Student: What is the starting design, and how does it sit?

Tutor: It is an antibody Fv against a DUF1653 domain-containing protein from Curtobacterium. Structures and outcomes all come from prediction, without any lab measurement.

Student: Here are the sequences, numbered sequentially along each chain.

Target: MTPGRYRHFKGGEYEVVLLAKDVETEKPVVVYQALYGERGHWVRSLADFTEHVTRDGYDGPRFVPIVDGAGAGDARPAPSR

Starting design: VH: DVQLKQSGPGLVQPSQSLSITCTVSGFSVAYADIHWVRQSPGKGLEWLGVIKMSDITNYNAAFISRLTISKDNSKSQVFFKMNSLQANDTGIYYCGRDGYEDDMGYWGQGTSVTVSS VL: DIQMTQTTSSLSASLGDRVTISCRASQDIKNVLNWYQQKPDGTVKLLIYYAKRLHSGVPSRFSGSGSGTDYSLTISNLEQEDIATYFCQQAQNSPYTFGGGTKLEIK

Structure prediction before any mutation:
């Protein structure tokens, strides 16, 4: 899981800003920003962010990396499964 | 503050159409999903459909033949229209904004609809 | 369609009690389960989403539990304002169906 742009399976786009750890559980969390609306910042567990989802005919990752051709400086494309 | 205010007629004749306008404030309807549900004595709470921020609609199959949900982002309004109402369509109709997981995080006050002859 | 069952249609409890309301799905809903509170005046609020997550502004005396097909809402330290009907809803697959509701009364 890498920082960069992601699309939620419901269509919203986000920028993953960083990964952190919860001080009490030491489990990783993802800090991300909506690229729409008021551009709010959100946090969720890494496990939840990367979860495989089967809902309403969708079958895939909860967040899908966006490979940006205009961002040619990023040499690490989104992982494929 | 997120608010959804509903308007529309409370009494409808059989075979007529129901129209409800959900006017929102505290958020942009362009960046939210708006769900519709109803509550009736015979069937309890029923999910009717959603209009997504992308303008794509998803309807409960039981209502798809007579239900249209649309919106006007510039007016902060979502429109609900259901045709061919019958007595068993009597109930309270709600609009609601999603809480980001296809939940209804915020609900309108409800529109009481009575279908009588 | 996924059927949602709340077998207890009503219950009574005393102020300060701990109450558990059950909800069962006809198939695995993968924790995509919401809990709502409907007050007697008809106003509805989201309490819990994704089975266990507390909605913004909801008191911590509300909690959700369960997985698979079996889910519960727990209200600890009951207060007078908790007089309401409580509904579960699955959102795993449309149509997003509701349970029949559990009416809570305080003695």
């Amino acid at each position: 899981m890498t920082p960069g742009r992601y699309r939620h399976f419901k269509g919203g786009e986000y920028e993953v800003v960083l990964l952190a750890k919860d001080v009490e559980t030491e489990k990783p969390v993802v800090v991300y920003q909506a690229l729409y609306g008021e551009r709010g910042h959100w946090v969720r567990s890494l496990a939840d962010f990367t979860e495989h989802v089967t809902r309403d005919g969708y079958d895939g990752p909860r967040f899908v990396p966006i490979v940006d051709g205009a961002g040619a400086g990023d040499a690490r494309p989104a992982p494929s499964r | 503050d997120v608010q959804l205010k509903q308007s529309g007629p409370g009494l409808v004749q059989p075979s007529q159409s129901l129209s409800i306008t959900c006017t929102v404030s505290g958020f942009s309807v362009a960046y939210a999903d708006i769900h519709w549900v109803r509550q009736s004595p015979g069937k309890g709470l029923e999910w009717l459909g959603v209009i997504k921020m992308s303008d794509i609609t998803n309807y409960n199959a039981a209502f798809i033949s007579r239900l249209t949900i649309s919106k006007d982002n510039s007016k902060s309004q979502v429109f609900f229209k259901m045709n061919s109402l019958q007595a068993n369509d009597t109930g309270i109709y709600y609009c609601g904004r999603d809480g980001y997981e296809d939940d209804m995080g915020y609900w309108g006050q409800g529109t009481s609809v009575t279908v009588s002859s | 369609d996924i059927q949602m069952t709340q077998t207890t249609s009503s219950l009574s409890a005393s102020l300060g009690d701990r109450v558990t309301i059950s909800c069962r799905a006809s198939q695995d809903i993968k924790n995509v389960l919401n809990w709502y509170q409907q007050k007697p005046d008809g106003t509805v609020k989201l309490l819990i989403y994704y089975a266990k997550r507390l909605h913004s502004g909801v008191p911590s005396r509300f909690s959700g539990s369960g997985s698979g097909t079996d889910y519960s809402l727990t209200i600890s330290n009951l207060e007078q304002e908790d007089i309401a009907t409580y509904f579960c809803q699955q959102a795993q697959n449309s149509p997003y169906t509701f349970g029949g509701g559990t009416k809570l009364e305080i003695k």

Tutor: In CDR-H3, heavy-chain Asp98, Glu101 and Asp102 form salt bridges with the target's Lys10, Arg44 and Arg55. Light-chain CDR-L3 hydrogen-bonds along target Thr54 to Asp56, while CDR-L2 reaches target Asp48, Glu51 and Arg62.

Student: What does heavy-chain E101Q/D102Q do to target engagement?

Tutor: Engagement is probably far weaker. The two acids paired with target Lys10, Arg44 and Arg55, and with neutral amides no reliable pose emerges. This basic patch seems to need negative charge, though the changes aren't tested separately.

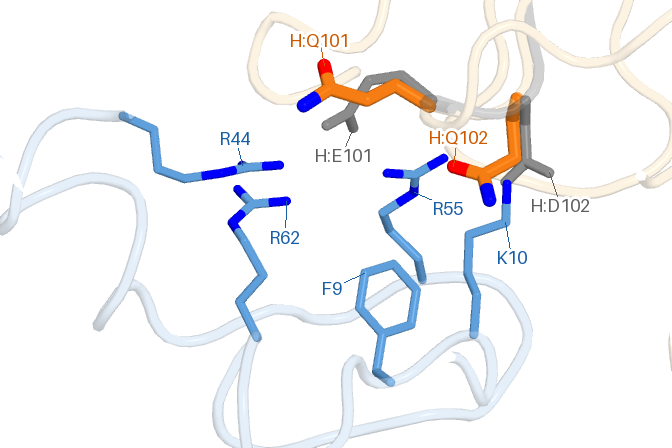
Heavy-chain E101Q/D102Q laid onto the earlier pose near target Lys10, Arg44 and Arg55, with old side chains gray, new ones orange and target residues blue. Here and below, any dashes link polar atoms that lie close in one sampled model; the text goes by what most predictions agree on, which may be fewer bonds.

Student: Does heavy-chain E101D with light-chain R53K hold the target more tightly?

Tutor: In the model, yes, and it becomes the working design. The pose shifts: the shorter Asp101 keeps target Arg44, gives up Arg55 and gains His8 and Arg62. Light-chain Lys53 pairs with target Glu51 as well as Asp48. Either change could be responsible.

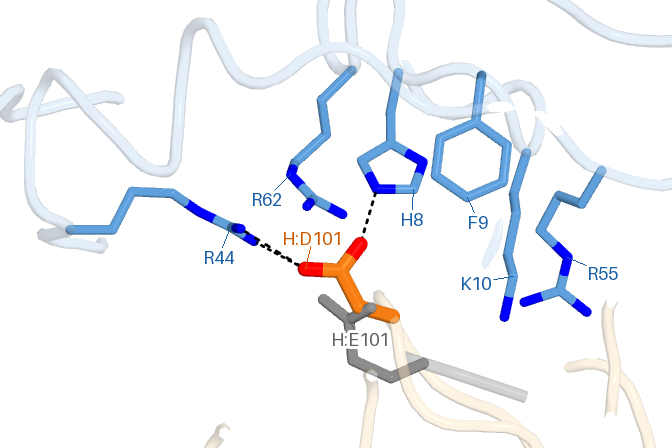
Heavy-chain E101D among target His8, Arg44, Arg55 and Arg62.

Student: Would heavy-chain Y100P be a step backward?

Tutor: Yes, predicted binding worsens. Tyr100 lay against target Trp42 and Arg81, with a backbone hydrogen bond to Lys10. Proline contacts only target His8, and probably lacks the broad ring this surface suits.

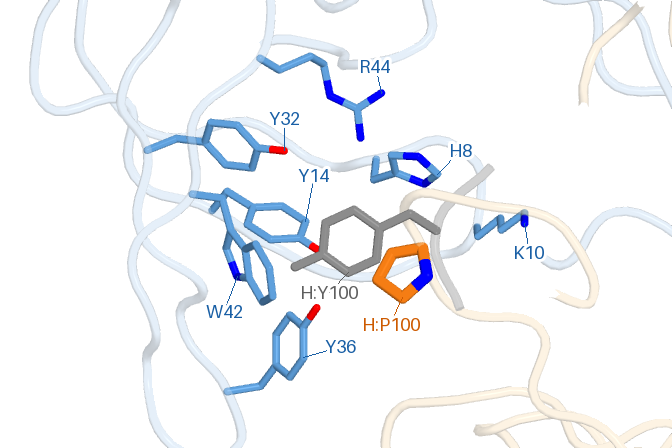
Heavy-chain Y100P near target His8, Lys10 and Trp42.

Student: How does heavy-chain S28D/S54L fare against the working design?

Tutor: Far worse, by prediction. In CDR-H1, Asp28 loses the serine's faint touch on target Ser80, and in CDR-H2, Leu54 merely grazes target Arg76. Heavy-chain Tyr100 loses its bond to target Lys10, but these contacts hardly explain so large a drop.

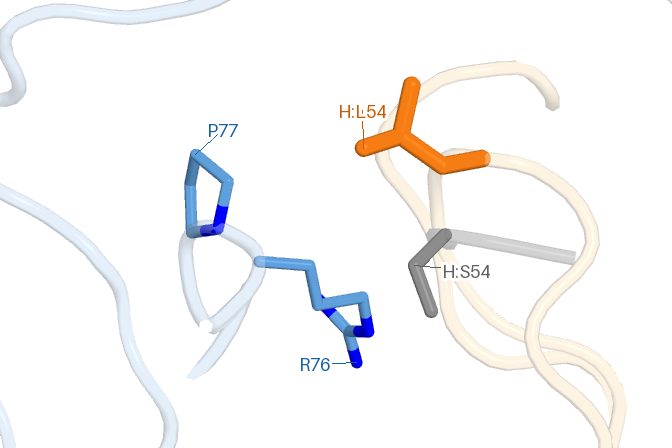
Heavy-chain S54L beside target Arg76 and Pro77.

Student: What is the consequence of heavy-chain S54N alone?

Tutor: Probably no change in engagement, so serine stays. It had no lasting contact, and asparagine only brushes Ala78 in the target's tail.

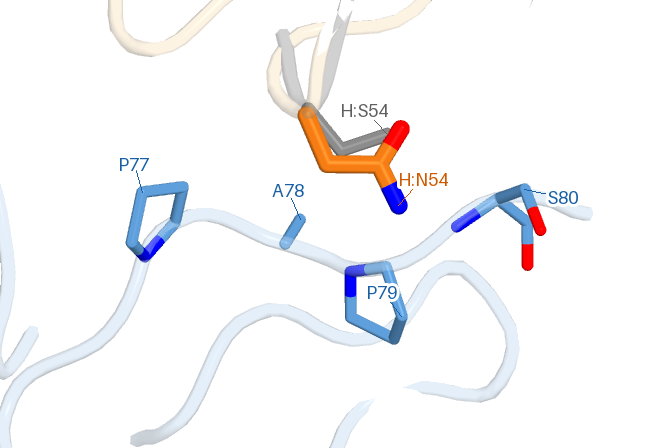
Heavy-chain S54N beside target Pro77 to Ser80.

Student: Does light-chain K53Y tighten the hold?

Tutor: No, its predicted grip loosens greatly. Tyrosine replaces salt bridges to target Asp48 and Glu51 with hydrogen bonds to Asp48 and the Ser45 backbone, and the pose shifts. That acidic pair appears to want a positive partner.

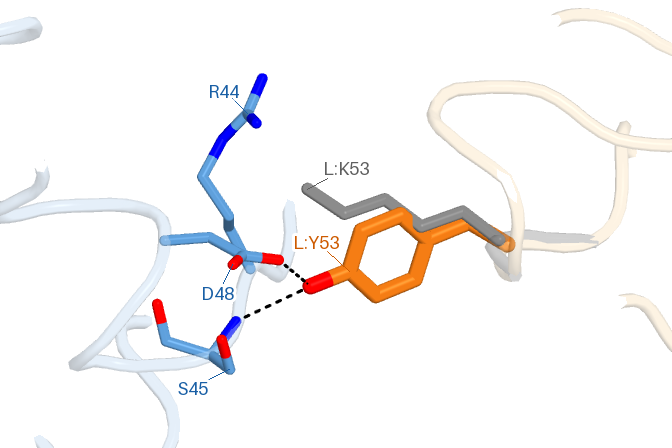
Light-chain K53Y near target Ser45 and Asp48, with the old binder laid onto the new pose.

Student: Would heavy-chain Y100W/D103S set the binder back?

Tutor: Yes, modelled binding worsens. Trp100 still meets target Trp42 but loses the backbone bond to Lys10, while Ser103 gives up salt bridges to target Lys10 and Arg55. The pose moves, and either added bulk or lost charge could be the cause.

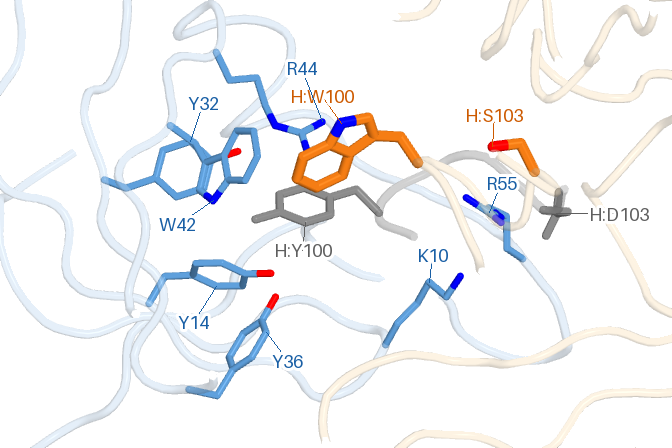
Heavy-chain Y100W/D103S near target Lys10, Trp42 and Arg55.

Student: How does heavy-chain D103Y with light-chain A91D compare?

Tutor: It is predicted to fare far worse, with no dependable pose. Asp103 paired with target Lys10 and Arg55, and Ala91 bonded to Arg55 through backbone. Lost charge or crowding around that arginine might be responsible.

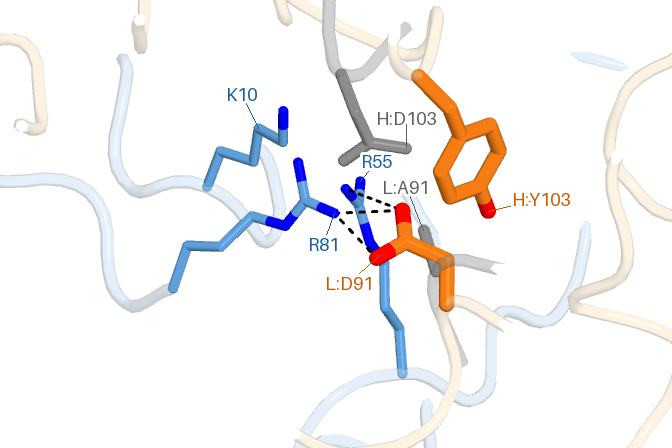
Heavy-chain D103Y and light-chain A91D near target Lys10, Arg55 and Arg81.

Student: What should I expect from heavy-chain G99F/Y100F?

Tutor: Probably stronger engagement, making this the working design. Gly99 had no stable contact, whereas Phe99 rests on target Trp42. Phe100 keeps the backbone bond to target Lys10 and nestles among His8, Tyr14, Tyr32 and Trp42. Nonpolar rings plausibly suit this aromatic cluster, though the two changes arrive together.

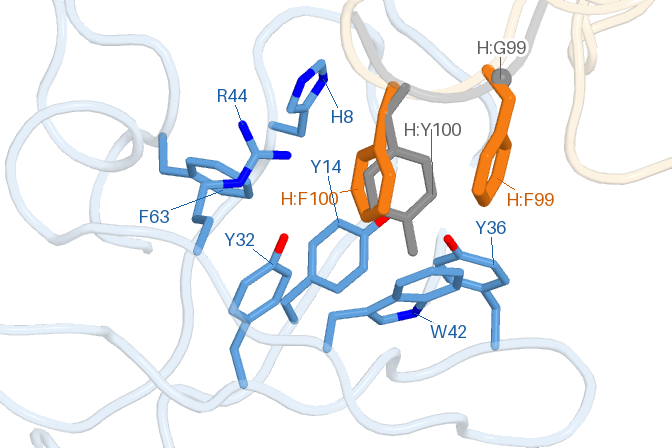
Heavy-chain G99F/Y100F among target His8, Tyr14, Tyr32 and Trp42.

Student: Does the heavy-chain D101Y variant grip more tightly?

Tutor: No, the computed grip is much looser. Aspartate bonded to target His8 and formed salt bridges with Arg44 and Arg62. Tyrosine offers only hydrogen bonds to target Arg44 and Asp48, so a small acid seems better matched here.

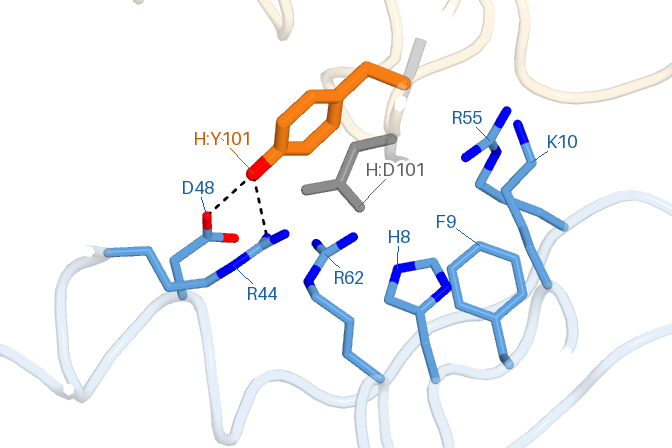
Heavy-chain D101Y near target His8, Arg44, Asp48 and Arg62.

Student: Would heavy-chain I56Y be a step backward?

Tutor: No, the prediction is more like standing still, and isoleucine stays. Tyrosine turns a glancing CDR-H2 contact with target Ser80 into fuller packing, which apparently adds little.

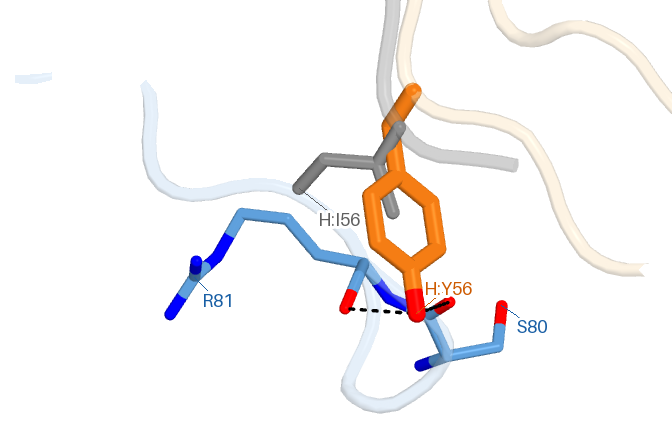
Heavy-chain I56Y beside target Ser80 and Arg81.

Student: How does heavy-chain S54Y with light-chain Y96T fare?

Tutor: Far worse in the model, which finds no convincing pose. Ser54 only skimmed target Ala78, but Tyr96 lay on target Asp56 and hydrogen-bonded to it and Arg81. Threonine may be too short for that job, though the new bulk at 54 could also matter.

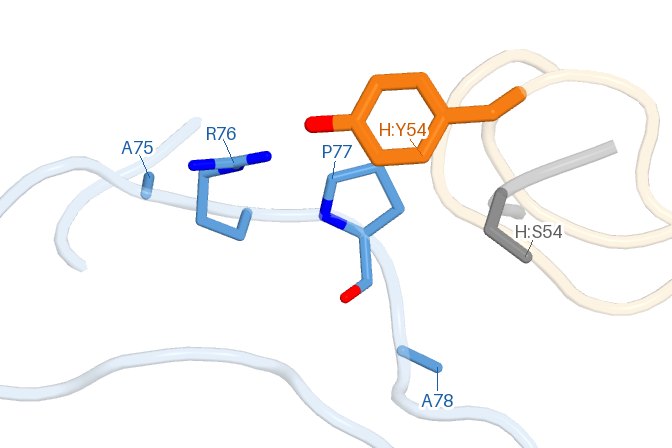
Heavy-chain S54Y laid onto the earlier pose near target Ala75 to Ala78.

Student: What does heavy-chain F99N do to engagement?

Tutor: It probably weakens it greatly. Asparagine loses the packing on target Trp42, the pose shifts, and neighboring Phe100 leaves target His8, Lys10 and Tyr14. This single change suggests that Phe99 helps seat the whole loop.

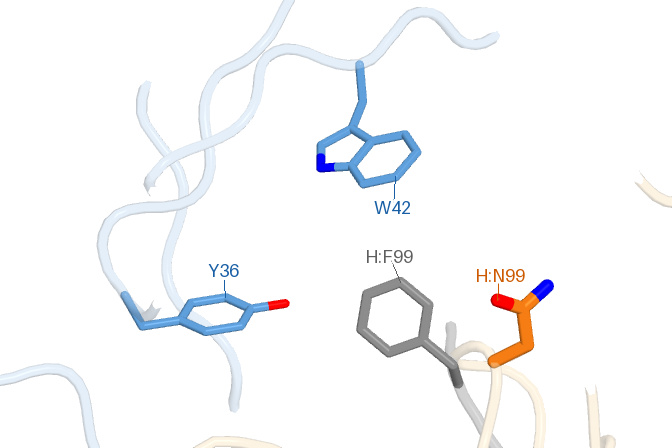
Heavy-chain F99N near target Tyr36 and Trp42.

Student: Does heavy-chain F100W with light-chain Y96W hold on more firmly?

Tutor: No, its modelled grip loosens. Trp100 reaches the same target aromatics, but its backbone bond moves from Lys10 to His8, and heavy-chain Asp101 loses target His8 and Arg44. Trp96 drops the tyrosine's bonds to target Asp56 and Arg81. Either larger ring may fit poorly.

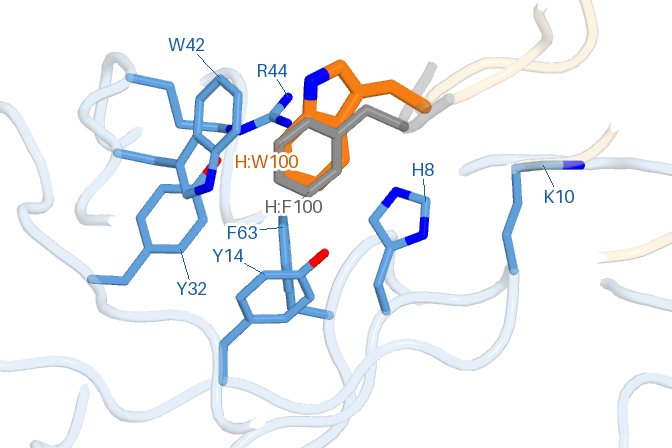
Heavy-chain F100W among target His8, Tyr14, Tyr32 and Trp42.

Student: Would heavy-chain K52D be a setback?

Tutor: No, a predicted step forward, and it becomes the working design. In CDR-H2, lysine grazed target Pro79, Ser80 and Arg81, while aspartate makes no persistent contact. Elsewhere, heavy-chain Asp33 gains target Lys10 and heavy-chain Phe100 gains target Phe63, although heavy-chain Asp101 loses target Arg44. The benefit may be indirect, from reversing a positive charge near a basic surface.

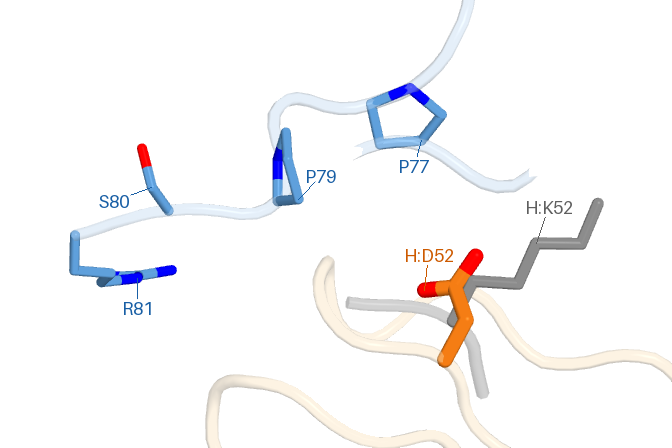
Heavy-chain K52D near target Pro79, Ser80 and Arg81.

Student: How does light-chain V32A/Q92L compare with the working design?

Tutor: About equally, by prediction, so it isn't kept. In CDR-L1, Ala32 loses valine's packing on target Arg55. Leu92 trades a hydrogen bond to target Thr54 for packing, while keeping its backbone bond to Asp56. Gains and losses may cancel.

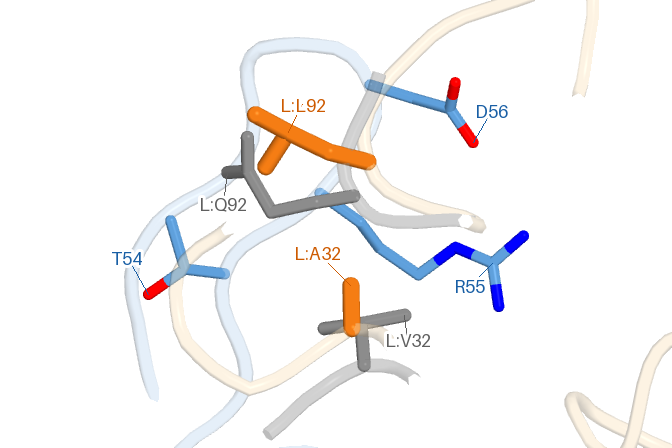
Light-chain V32A/Q92L along target Thr54, Arg55 and Asp56.

Student: What is the consequence of heavy-chain D101E?

Tutor: Probably weaker engagement. Glutamate keeps target His8, Phe9 and Arg62, but heavy-chain Phe100 loses target Phe63, and light-chain Tyr50 stops packing on target Val53 and Arg55. With charge unchanged, the extra length presumably unsettles the fit.

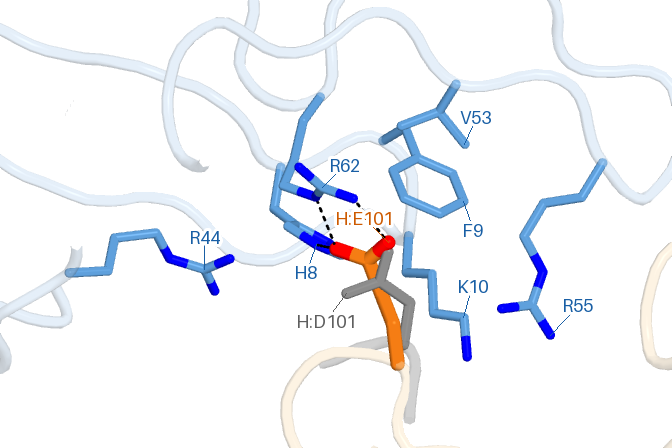
Heavy-chain D101E near target His8, Phe9 and Arg62.

Student: Does heavy-chain Y31W with light-chain V32Y hold more tightly?

Tutor: No, its predicted grip loosens sharply. Trp31 abandons the tyrosine's contacts with target Tyr36, Gly37, Ser80 and Arg81 for Trp42. Light-chain Tyr32 keeps target Arg55 and adds Thr54, but the pose shifts and heavy-chain Phe100 loses target His8 and Phe63. Extra bulk at either site may displace CDR-H3.

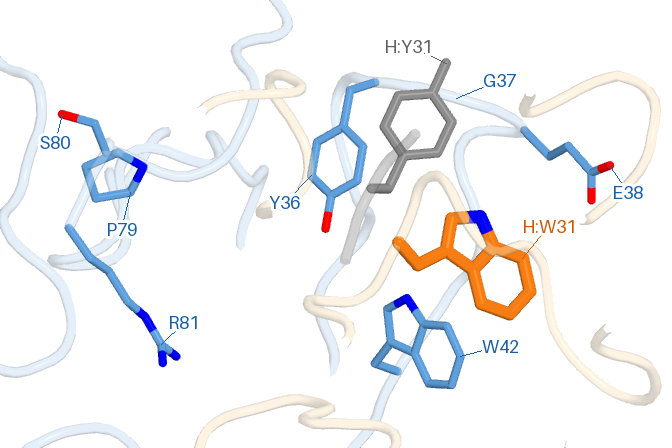
Heavy-chain Y31W near target Tyr36, Gly37, Trp42 and Arg81.

Student: Which design comes out best?

Tutor: The one carrying heavy-chain K52D/G99F/Y100F/E101D and light-chain R53K. Its predicted binding is far better than the start's, with a confidently modelled interface.

Final design: VH: DVQLKQSGPGLVQPSQSLSITCTVSGFSVAYADIHWVRQSPGKGLEWLGVIDMSDITNYNAAFISRLTISKDNSKSQVFFKMNSLQANDTGIYYCGRDFFDDDMGYWGQGTSVTVSS VL: DIQMTQTTSSLSASLGDRVTISCRASQDIKNVLNWYQQKPDGTVKLLIYYAKKLHSGVPSRFSGSGSGTDYSLTISNLEQEDIATYFCQQAQNSPYTFGGGTKLEIK

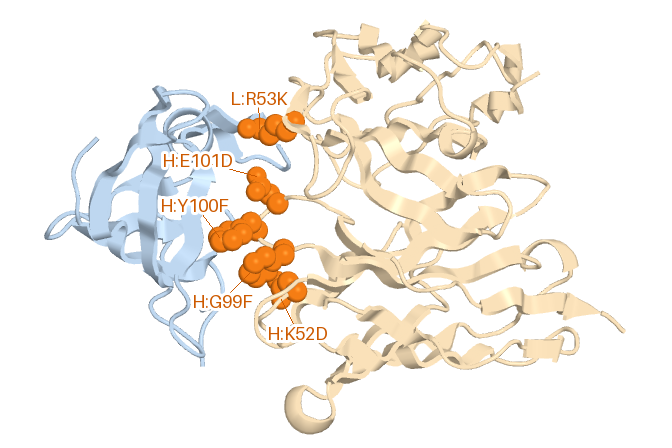
The final complex, with target pale blue, binder pale orange and side chains that differ from the start as orange spheres.

Student: So what does this target want from a binder?

Tutor: The predictions favor aromatic packing surrounded by matched charges. Phenylalanines at heavy-chain 99 and 100 cover target Trp42 and the cluster of His8, Tyr14, Tyr32 and Phe63. Heavy-chain 101 prefers a short acid facing target His8 and Arg62. Heavy-chain Asp33, Asp98 and Asp103 meet target Lys10 and Arg55, and heavy-chain 52 does better with aspartate than lysine.

Light-chain 53 favors a positive charge for target Asp48 and Glu51, while CDR-L3, including Tyr96, hydrogen-bonds along target Thr54 to Asp56.

The predictions argue against neutralizing the CDR-H3 acids, lengthening heavy-chain 101, or putting asparagine at heavy-chain 99 or proline at 100. Every variant introducing tryptophan does worse, though always alongside another change, and extra contact with the target's tail brings no predicted gain.